# Mutational analysis of a nanobody against an Acinetobacter hydrolase

The target was a dienelactone hydrolase family protein from Acinetobacter, possibly a single domain of it, and the binder was a 114-residue nanobody.

Target sequence: AQPEVNADKLAAVGYCYGGKVVLDLARSGAPLQAVITFHGTLTPKAPAQMGQVQAEILVLHGELDSMVTLDDVAAFKAEMYAAKVEHEVIVFADAKHGFSNPLADERAKANGVDLGYNANAEQQGLAAMYVLLNRRLASDVA

Starting nanobody: QVQLVESGGGLVQAGGSLRLSCAASGSIFDFDLAGWYRQAPGKQRELVAAIDSYGTTYYADSVKGRFTLSRDNAKNTVYLQMNSLKPEDTAVYYCNVARGRQYWGQGTQVTVSS

Predicted structure:
Amino acid sequence: AQPEVNADKLAAVGYCYGGKVVLDLARSGAPLQAVITFHGTLTPKAPAQMGQVQAEILVLHGELDSMVTLDDVAAFKAEMYAAKVEHEVIVFADAKHGFSNPLADERAKANGVDLGYNANAEQQGLAAMYVLLNRRLASDVA
Amino acid sequence: QVQLVESGGGLVQAGGSLRLSCAASGSIFDFDLAGWYRQAPGKQRELVAAIDSYGTTYYADSVKGRFTLSRDNAKNTVYLQMNSLKPEDTAVYYCNVARGRQYWGQGTQVTVSS
Repeated sequence: AQPEVNADKLAAVGYCYGGKVVLDLARSGAPLQAVITFHGTLTPKAPAQMGQVQAEILVLHGELDSMVTLDDVAAFKAEMYAAKVEHEVIVFADAKHGFSNPLADERAKANGVDLGYNANAEQQGLAAMYVLLNRRLASDVA
Repeated sequence: QVQLVESGGGLVQAGGSLRLSCAASGSIFDFDLAGWYRQAPGKQRELVAAIDSYGTTYYADSVKGRFTLSRDNAKNTVYLQMNSLKPEDTAVYYCNVARGRQYWGQGTQVTVSS
């Protein structure tokens, strides 16, 4: 971890269902600087209200995700816009649900769900996350 | 539609410098994220450096302190200044830009001889 990280500055990252957990935490007004989701559930427990969300939100989404659809993404963007939340959604072509997990392919586990690893999407998602974390969690730059 | 053109690659001796450019064509004025990735023969493509619309950067540990990423919004161009080059930096370097979607350049070869 960088020594410049302020102890009062926190971020949360969620994957799959964990994405819903961290987004709902952000929607509730938790004192987070940033929330990042990888192929996460976007539907809210309670929609964000204007002035309530403190975190900047980054959603990393796979275009081929059959569990979280592009309609869900559109609804999420509308919610964020209506609540004046600073957010970004990056959609990766050819990426499915689970794209950041090297074990997503079904070889070792017969879960019967439409998952897939995508190394390029993972790398690009990490790049976006690292830059966001540098901006929101780092100490002031002289 | 965005088209990216990388330039500035070439052959250089260890310890030398190169400056890569990635010029975007079309109507890209604000990108969410731009960056450089590299791929050596037989290896996976890896992130080198990234910069967001606020000018905040990230550098891979292997290049931190030696490479500097910058942008010129007026020219829709990002630059990667590569100093103190090592043979391990030899790779094809690709520019990537995100603006809702991902766009990749064709790549420019960097070869560092010992």

The site on the target combined helical residues between Ala119 and Arg135 with a strand and its flanking loops, from Glu86 to Ala93. Numbering runs sequentially along each chain, not by an antibody scheme. All structures and binding effects described here were predicted by computation, not measured in a laboratory. Each variant was made from, and compared with, the best design so far, termed the baseline.

## 1. Y54L, Y58E and G100N

Against the starting design, Y54L, Y58E and G100N likely lost heavily on binding. Binder Tyr54 had hydrogen-bonded to target Glu86 and rested against Arg135, binder Tyr58 had touched target Tyr130, and binder Gly100 had shared a backbone hydrogen bond with target Val91. No reliable complex emerged to show which change mattered.

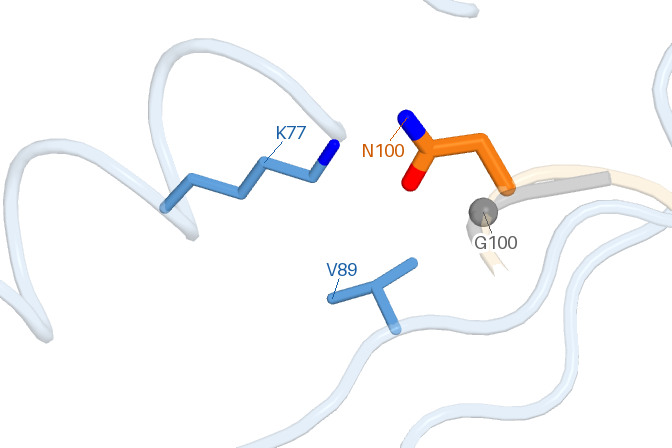
G100N overlaid on the earlier pose, with the old residue gray, the new one orange and target Lys77 and Val89 blue. Throughout, dashed lines are the polar contacts of just the one model drawn; some don't hold up in repeat predictions, and the text doesn't count them.

## 2. D32H, A50G and Y54G

With D32H, A50G and Y54G present, the binder's hold was predicted to loosen greatly. Histidine removed a negative charge beside target Glu88, but the glycines deleted a light contact with the helix and the tyrosine that reached target Glu86. Those losses may have dominated, although the pose was uncertain.

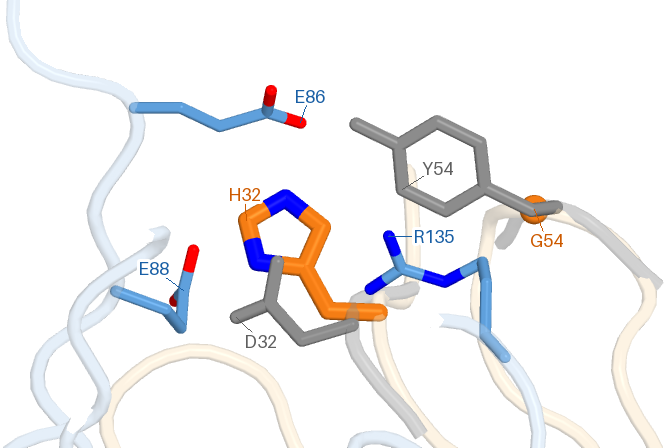
D32H and Y54G overlaid on the earlier pose, near target Glu86, Glu88 and Arg135.

## 3. Y58A, A98L and R99G

For the Y58A, A98L and R99G variant, the predicted strength of binding grew. Binder Ala58 still met target Tyr130 and also reached Val131. In CDR3, Leu98 added a contact with target Gln124, while position 99 remained unengaged.

Hydrogen bonds shifted too: binder Arg45 replaced Leu47 as the partner of target Gln123, and binder Gln102 bonded to the backbone of target Val91 and Ala93 as binder Gly100 let go. This suggested a favorable reseating, attributable to no single mutation. All three entered the baseline.

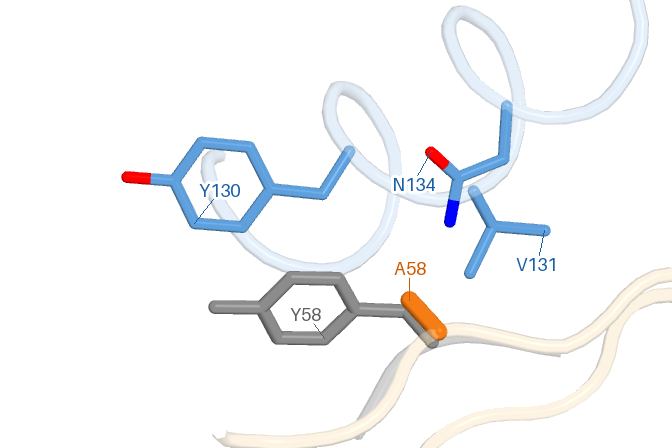
Y58A beside target Tyr130, Val131 and Asn134.

## 4. L33F, D52E and Y54H

The prediction for L33F, D52E and Y54H was that binding went sharply down. Binder Leu33 had lain against target Ala127, Ala128 and Val131, while binder Asp52 formed a salt bridge with target Arg135. Larger side chains may have crowded this patch, and histidine may have missed the tyrosine's hydrogen bond, but no dependable structure resulted.

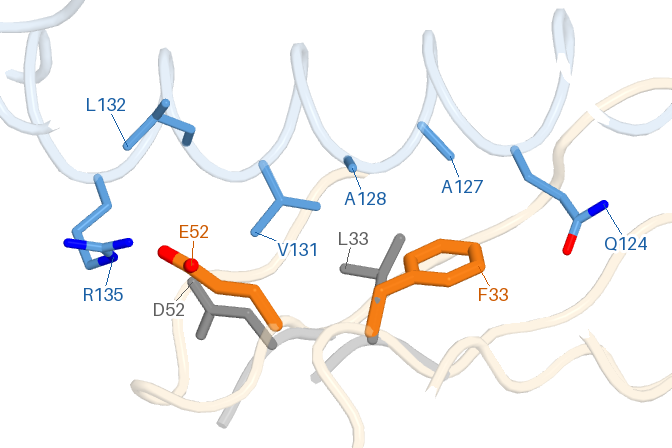
L33F and D52E overlaid on the earlier pose, near target Ala127, Ala128, Val131 and Arg135.

## 5. N96L and Q102M

Computationally, the binder carrying N96L and Q102M bound very unfavorably compared with the baseline. In CDR3, Asn96 had hydrogen-bonded to target Gln124, and binder Gln102 to the target backbone. Neither nonpolar replacement could donate such bonds, a plausible reason why no convincing pose was found.

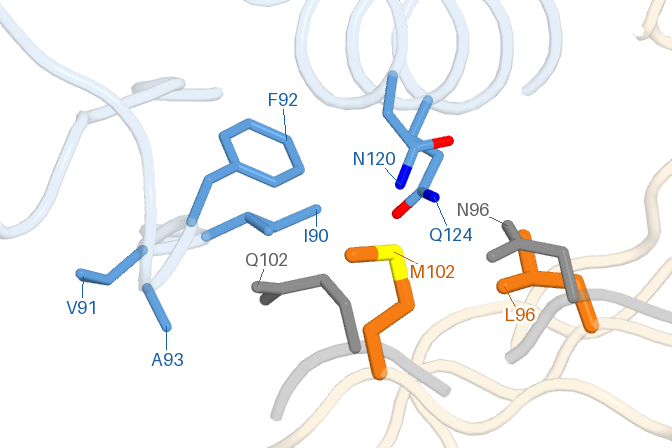
N96L and Q102M near target Val91, Phe92, Ala93 and Gln124.

## 6. D32N, T56Y and A58M

Modeling suggested that, upon D32N, T56Y and A58M, the binder lost affinity. Binder Asn32 shed the repulsion with target Glu88 and reached Ile90, and binder Met58 kept alanine's partners. However, tyrosine at CDR2 position 56 gave up target Val131 and Asn134, retaining only Arg135, and binder Gln102 lost its bond to target Val91. These losses probably outweighed the gains.

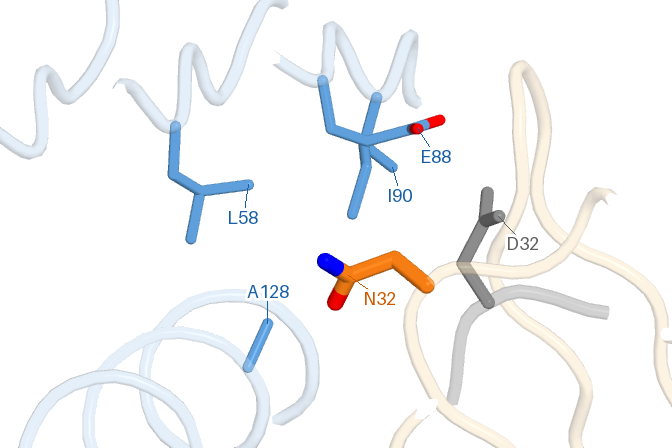
D32N beside target Glu88 and Ile90.

## 7. L33Y, T56Y and A58L

Against the baseline, L33Y, T56Y and A58L likely lost on binding. Binder Tyr33 exchanged target Ala127 for Ile90, binder Leu58 kept the existing contacts, and framework Arg45 gained a hydrogen bond to target Gln123. Binder Tyr56 again forfeited target Val131 and Asn134, suggesting that compact threonine fitted the helix better.

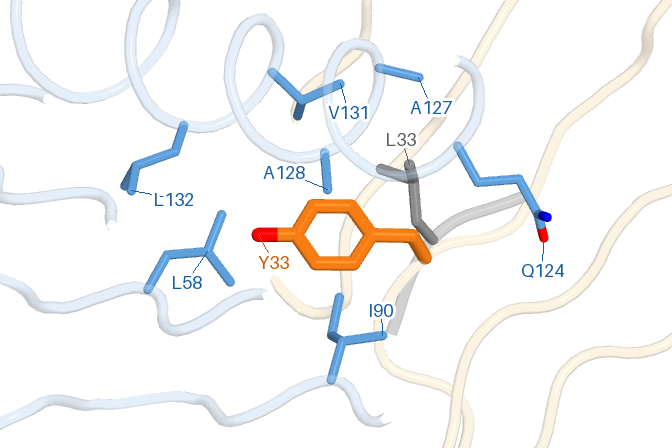
L33Y among target Ile90, Ala127, Ala128 and Val131.

## 8. D32E, D52F and T56I

With D32E, D52F and T56I in place, the binder's hold was expected to loosen severely. Phenylalanine could not maintain the salt bridge to target Arg135, glutamate preserved the negative charge near target Glu88, and isoleucine removed a CDR2 hydroxyl. The lost charge pair was a likely cause, though the binder could not be placed reliably.

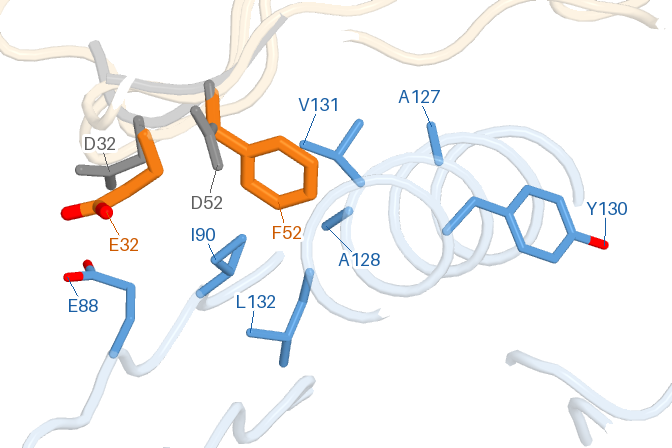
D32E and D52F overlaid on the earlier pose, near target Glu88, Ile90 and Val131.

## 9. A50L and L98H

For the A50L and L98H variant, computed binding strength shrank drastically. Binder Ala50 had only grazed target Ala127 and Val131, and may have had little room to grow. Histidine put a polar ring where binder Leu98 had met target Gln124. The modeled complex was too uncertain to separate these effects.

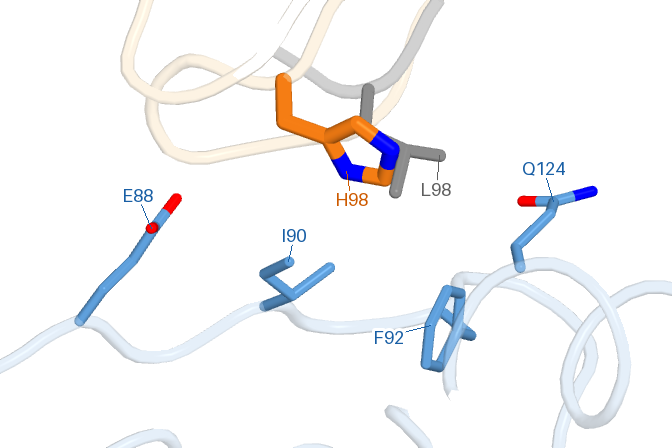
L98H near target Ile90, Phe92 and Gln124.

## 10. D32Q, D52S and Q102Y

For D32Q, D52S and Q102Y, predicted binding was far down. Binder Gln32 bonded to the backbone of target Val89, and binder Tyr102 to target Asp94. These additions apparently could not repay the loss of the salt bridge to target Arg135 and the bonds to target Val91 and Ala93. Binder Leu33 also parted from target Val131, and framework Trp104 from target Gln124.

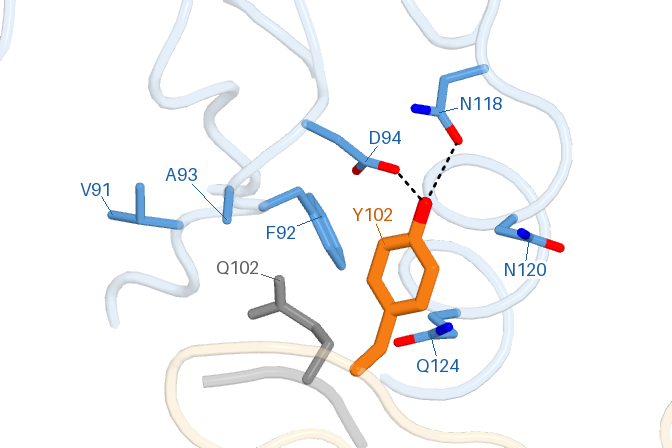
Q102Y beside target Val91, Phe92, Ala93 and Asp94.

## 11. L33F, Y54D and A58D

Computationally, the binder carrying L33F, Y54D and A58D bound much less favorably than the baseline. No trustworthy pose emerged. Binder Asp54 may have repelled target Glu86, binder Asp58 may have been ill suited to target Tyr130 and Val131, and phenylalanine added bulk facing the helix.

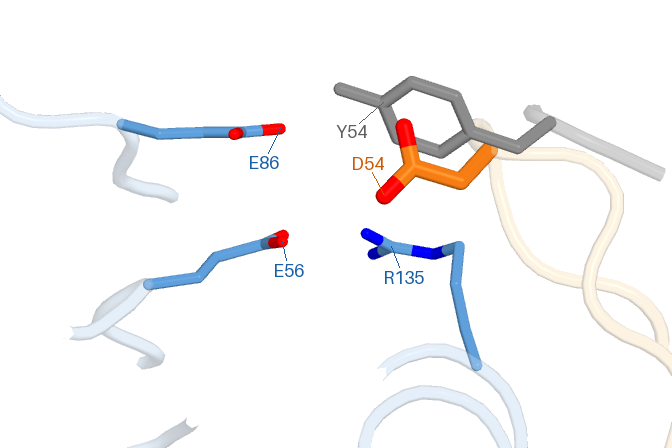
Y54D overlaid on the earlier pose, near target Glu56, Glu86 and Arg135.

## 12. D52N, T56I and L98Y

Modeling suggested a large loss of affinity upon D52N, T56I and L98Y. Asparagine kept aspartate's shape but lacked the charge that paired with target Arg135. Isoleucine removed threonine's hydroxyl, and tyrosine enlarged the side chain facing target Gln124. With the pose unresolved, any of these could have contributed.

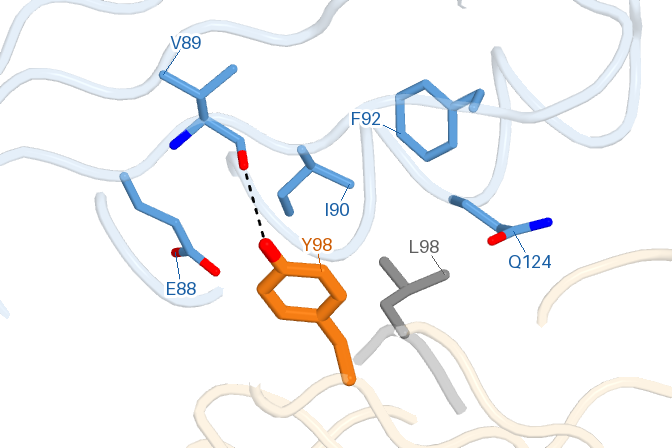
L98Y near target Ile90, Phe92 and Gln124.

## 13. L33I and G100D

Against the baseline, L33I and G100D likely won on binding. Binder Ile33 kept target Ala128 and Val131 but released Ala127, while CDR3 position 100 had no lasting contact before or after. Isoleucine preserved the aliphatic character of this contact, but the contacts did not explain the gain. Both mutations were carried forward.

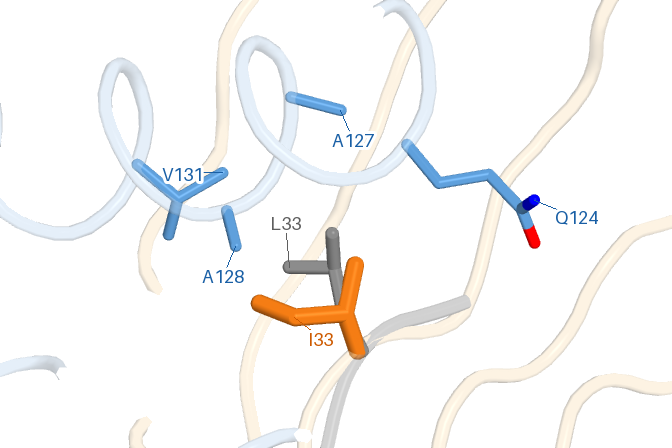
L33I beside target Ala127, Ala128 and Val131.

## 14. F29I, D30S and D32H

With F29I, D30S and D32H present, the binder's hold was predicted to stay about the same. CDR1 positions 29 and 30 remained unengaged, and binder His32 replaced repulsion from target Glu88 with a hydrogen bond, to no net benefit. Its tolerance here hinted that the glycines had harmed variant 2. The baseline was unchanged.

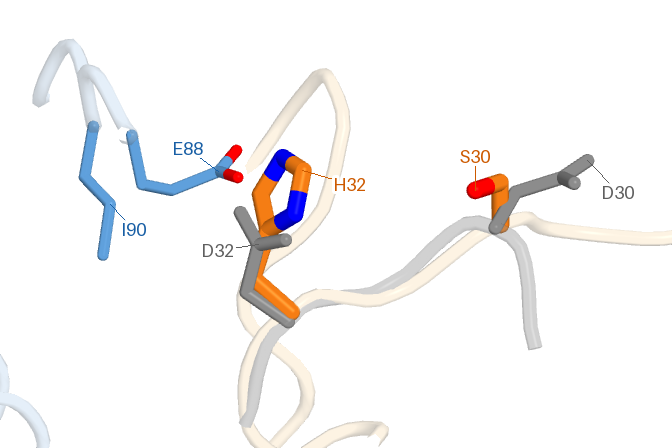
D32H and D30S with target Glu88 and Ile90.

## 15. F29I and F31S

For the F29I and F31S variant, modeled binding strength persisted at about the baseline level. Neither CDR1 phenylalanine had steadily engaged the target, and binder Ser31 only brushed target Glu88. Binder Asp32 withdrew from that glutamate, and binder Thr56 from target Val131. These changes may have been minor or offsetting, and the variant was not retained.

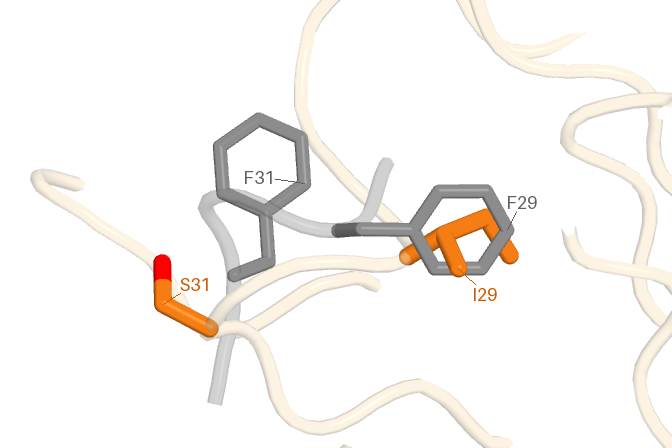
F31S and F29I, with the old binder overlaid on the new pose and no target residue near enough to draw.

## 16. I28S, F29I and A34V

For I28S, F29I and A34V, predicted binding was up. None of these CDR1 positions made a lasting target contact, so the effect was probably indirect. Binder Asp32 and Thr56 lost the same contacts as in variant 15, but framework Tyr37 now met target Gln124. Since F29I had appeared in two ties, I28S or A34V seemed the likelier contributor. All three joined the baseline.

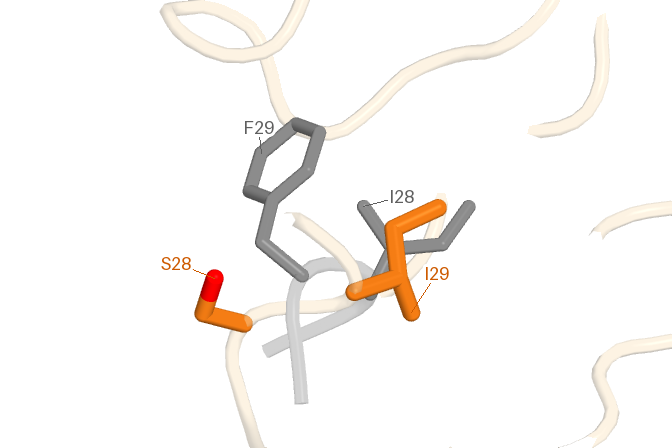
I28S and F29I, with no target residue near enough to draw.

## 17. I33F, A50Y and A58I

Computationally, the binder carrying I33F, A50Y and A58I bound far less favorably than the baseline. Binder Phe33 reached target Ile90, binder Tyr50 and Ile58 both pressed against target Ala127 and Val131, and binder Thr56 regained that valine. Binder Asn96, however, lost its packing against target Gln124. The added bulk may have disturbed the overall fit even as it created contacts.

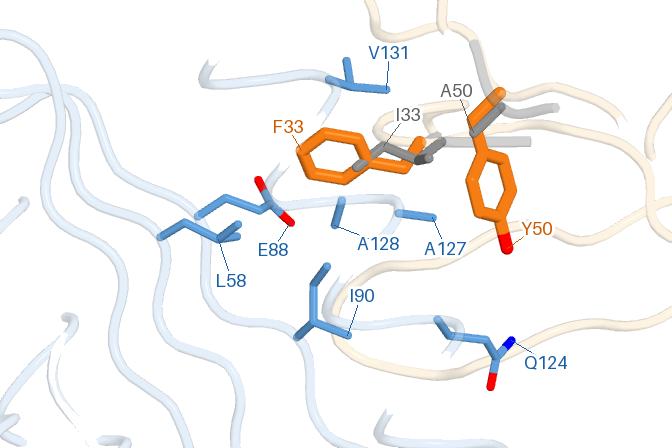
I33F and A50Y among target Ile90, Ala127, Ala128 and Val131.

## The final design and the target's preferences

Variant 16 was the best design, carrying I28S, F29I, L33I, A34V, Y58A, A98L, R99G and G100D. It was predicted to bind far better than the starting nanobody, through a confidently modeled interface.

Final nanobody: QVQLVESGGGLVQAGGSLRLSCAASGSSIDFDIVGWYRQAPGKQRELVAAIDSYGTTAYADSVKGRFTLSRDNAKNTVYLQMNSLKPEDTAVYYCNVLGDRQYWGQGTQVTVSS

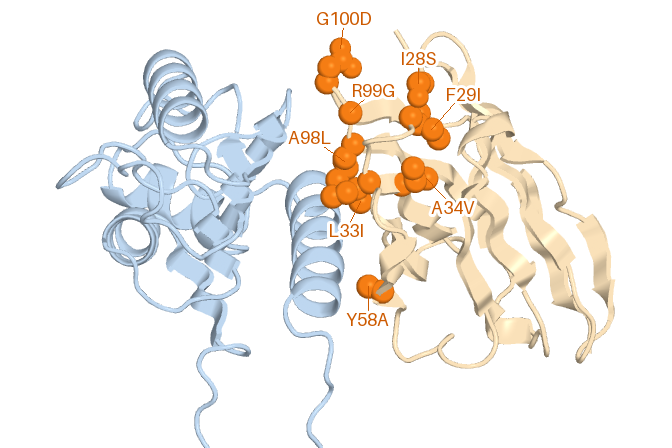
The final complex, with the target pale blue, the binder pale orange and side chains that differ from the start as orange spheres.

Because mutations were always combined, preferences at single positions remained inferences. Against target Ala127, Ala128, Tyr130 and Val131, the predictions favored modest aliphatic side chains: isoleucine or leucine at binder position 33 and alanine at 50 and 58, supported by framework Leu47. In CDR2 they favored Asp52 for its salt bridge to target Arg135, Tyr54 for its hydrogen bond to target Glu86, and a compact Thr56 beside target Asn134, which also bonded to the backbone of binder Thr57.

Around target Gln124, the favored binder offered a hydrogen bond from Asn96 and packing from Leu98, Tyr37 and Trp104, while its Gln102 amide held the backbone of target Val91 and Ala93. Binder positions 28 to 32 were comparatively tolerant. The predictions argued against replacing binder Asp52, Tyr54, Asn96 or Gln102, placing aromatic rings at 33, 56 or 98, and enlarging the alanines at 50 and 58.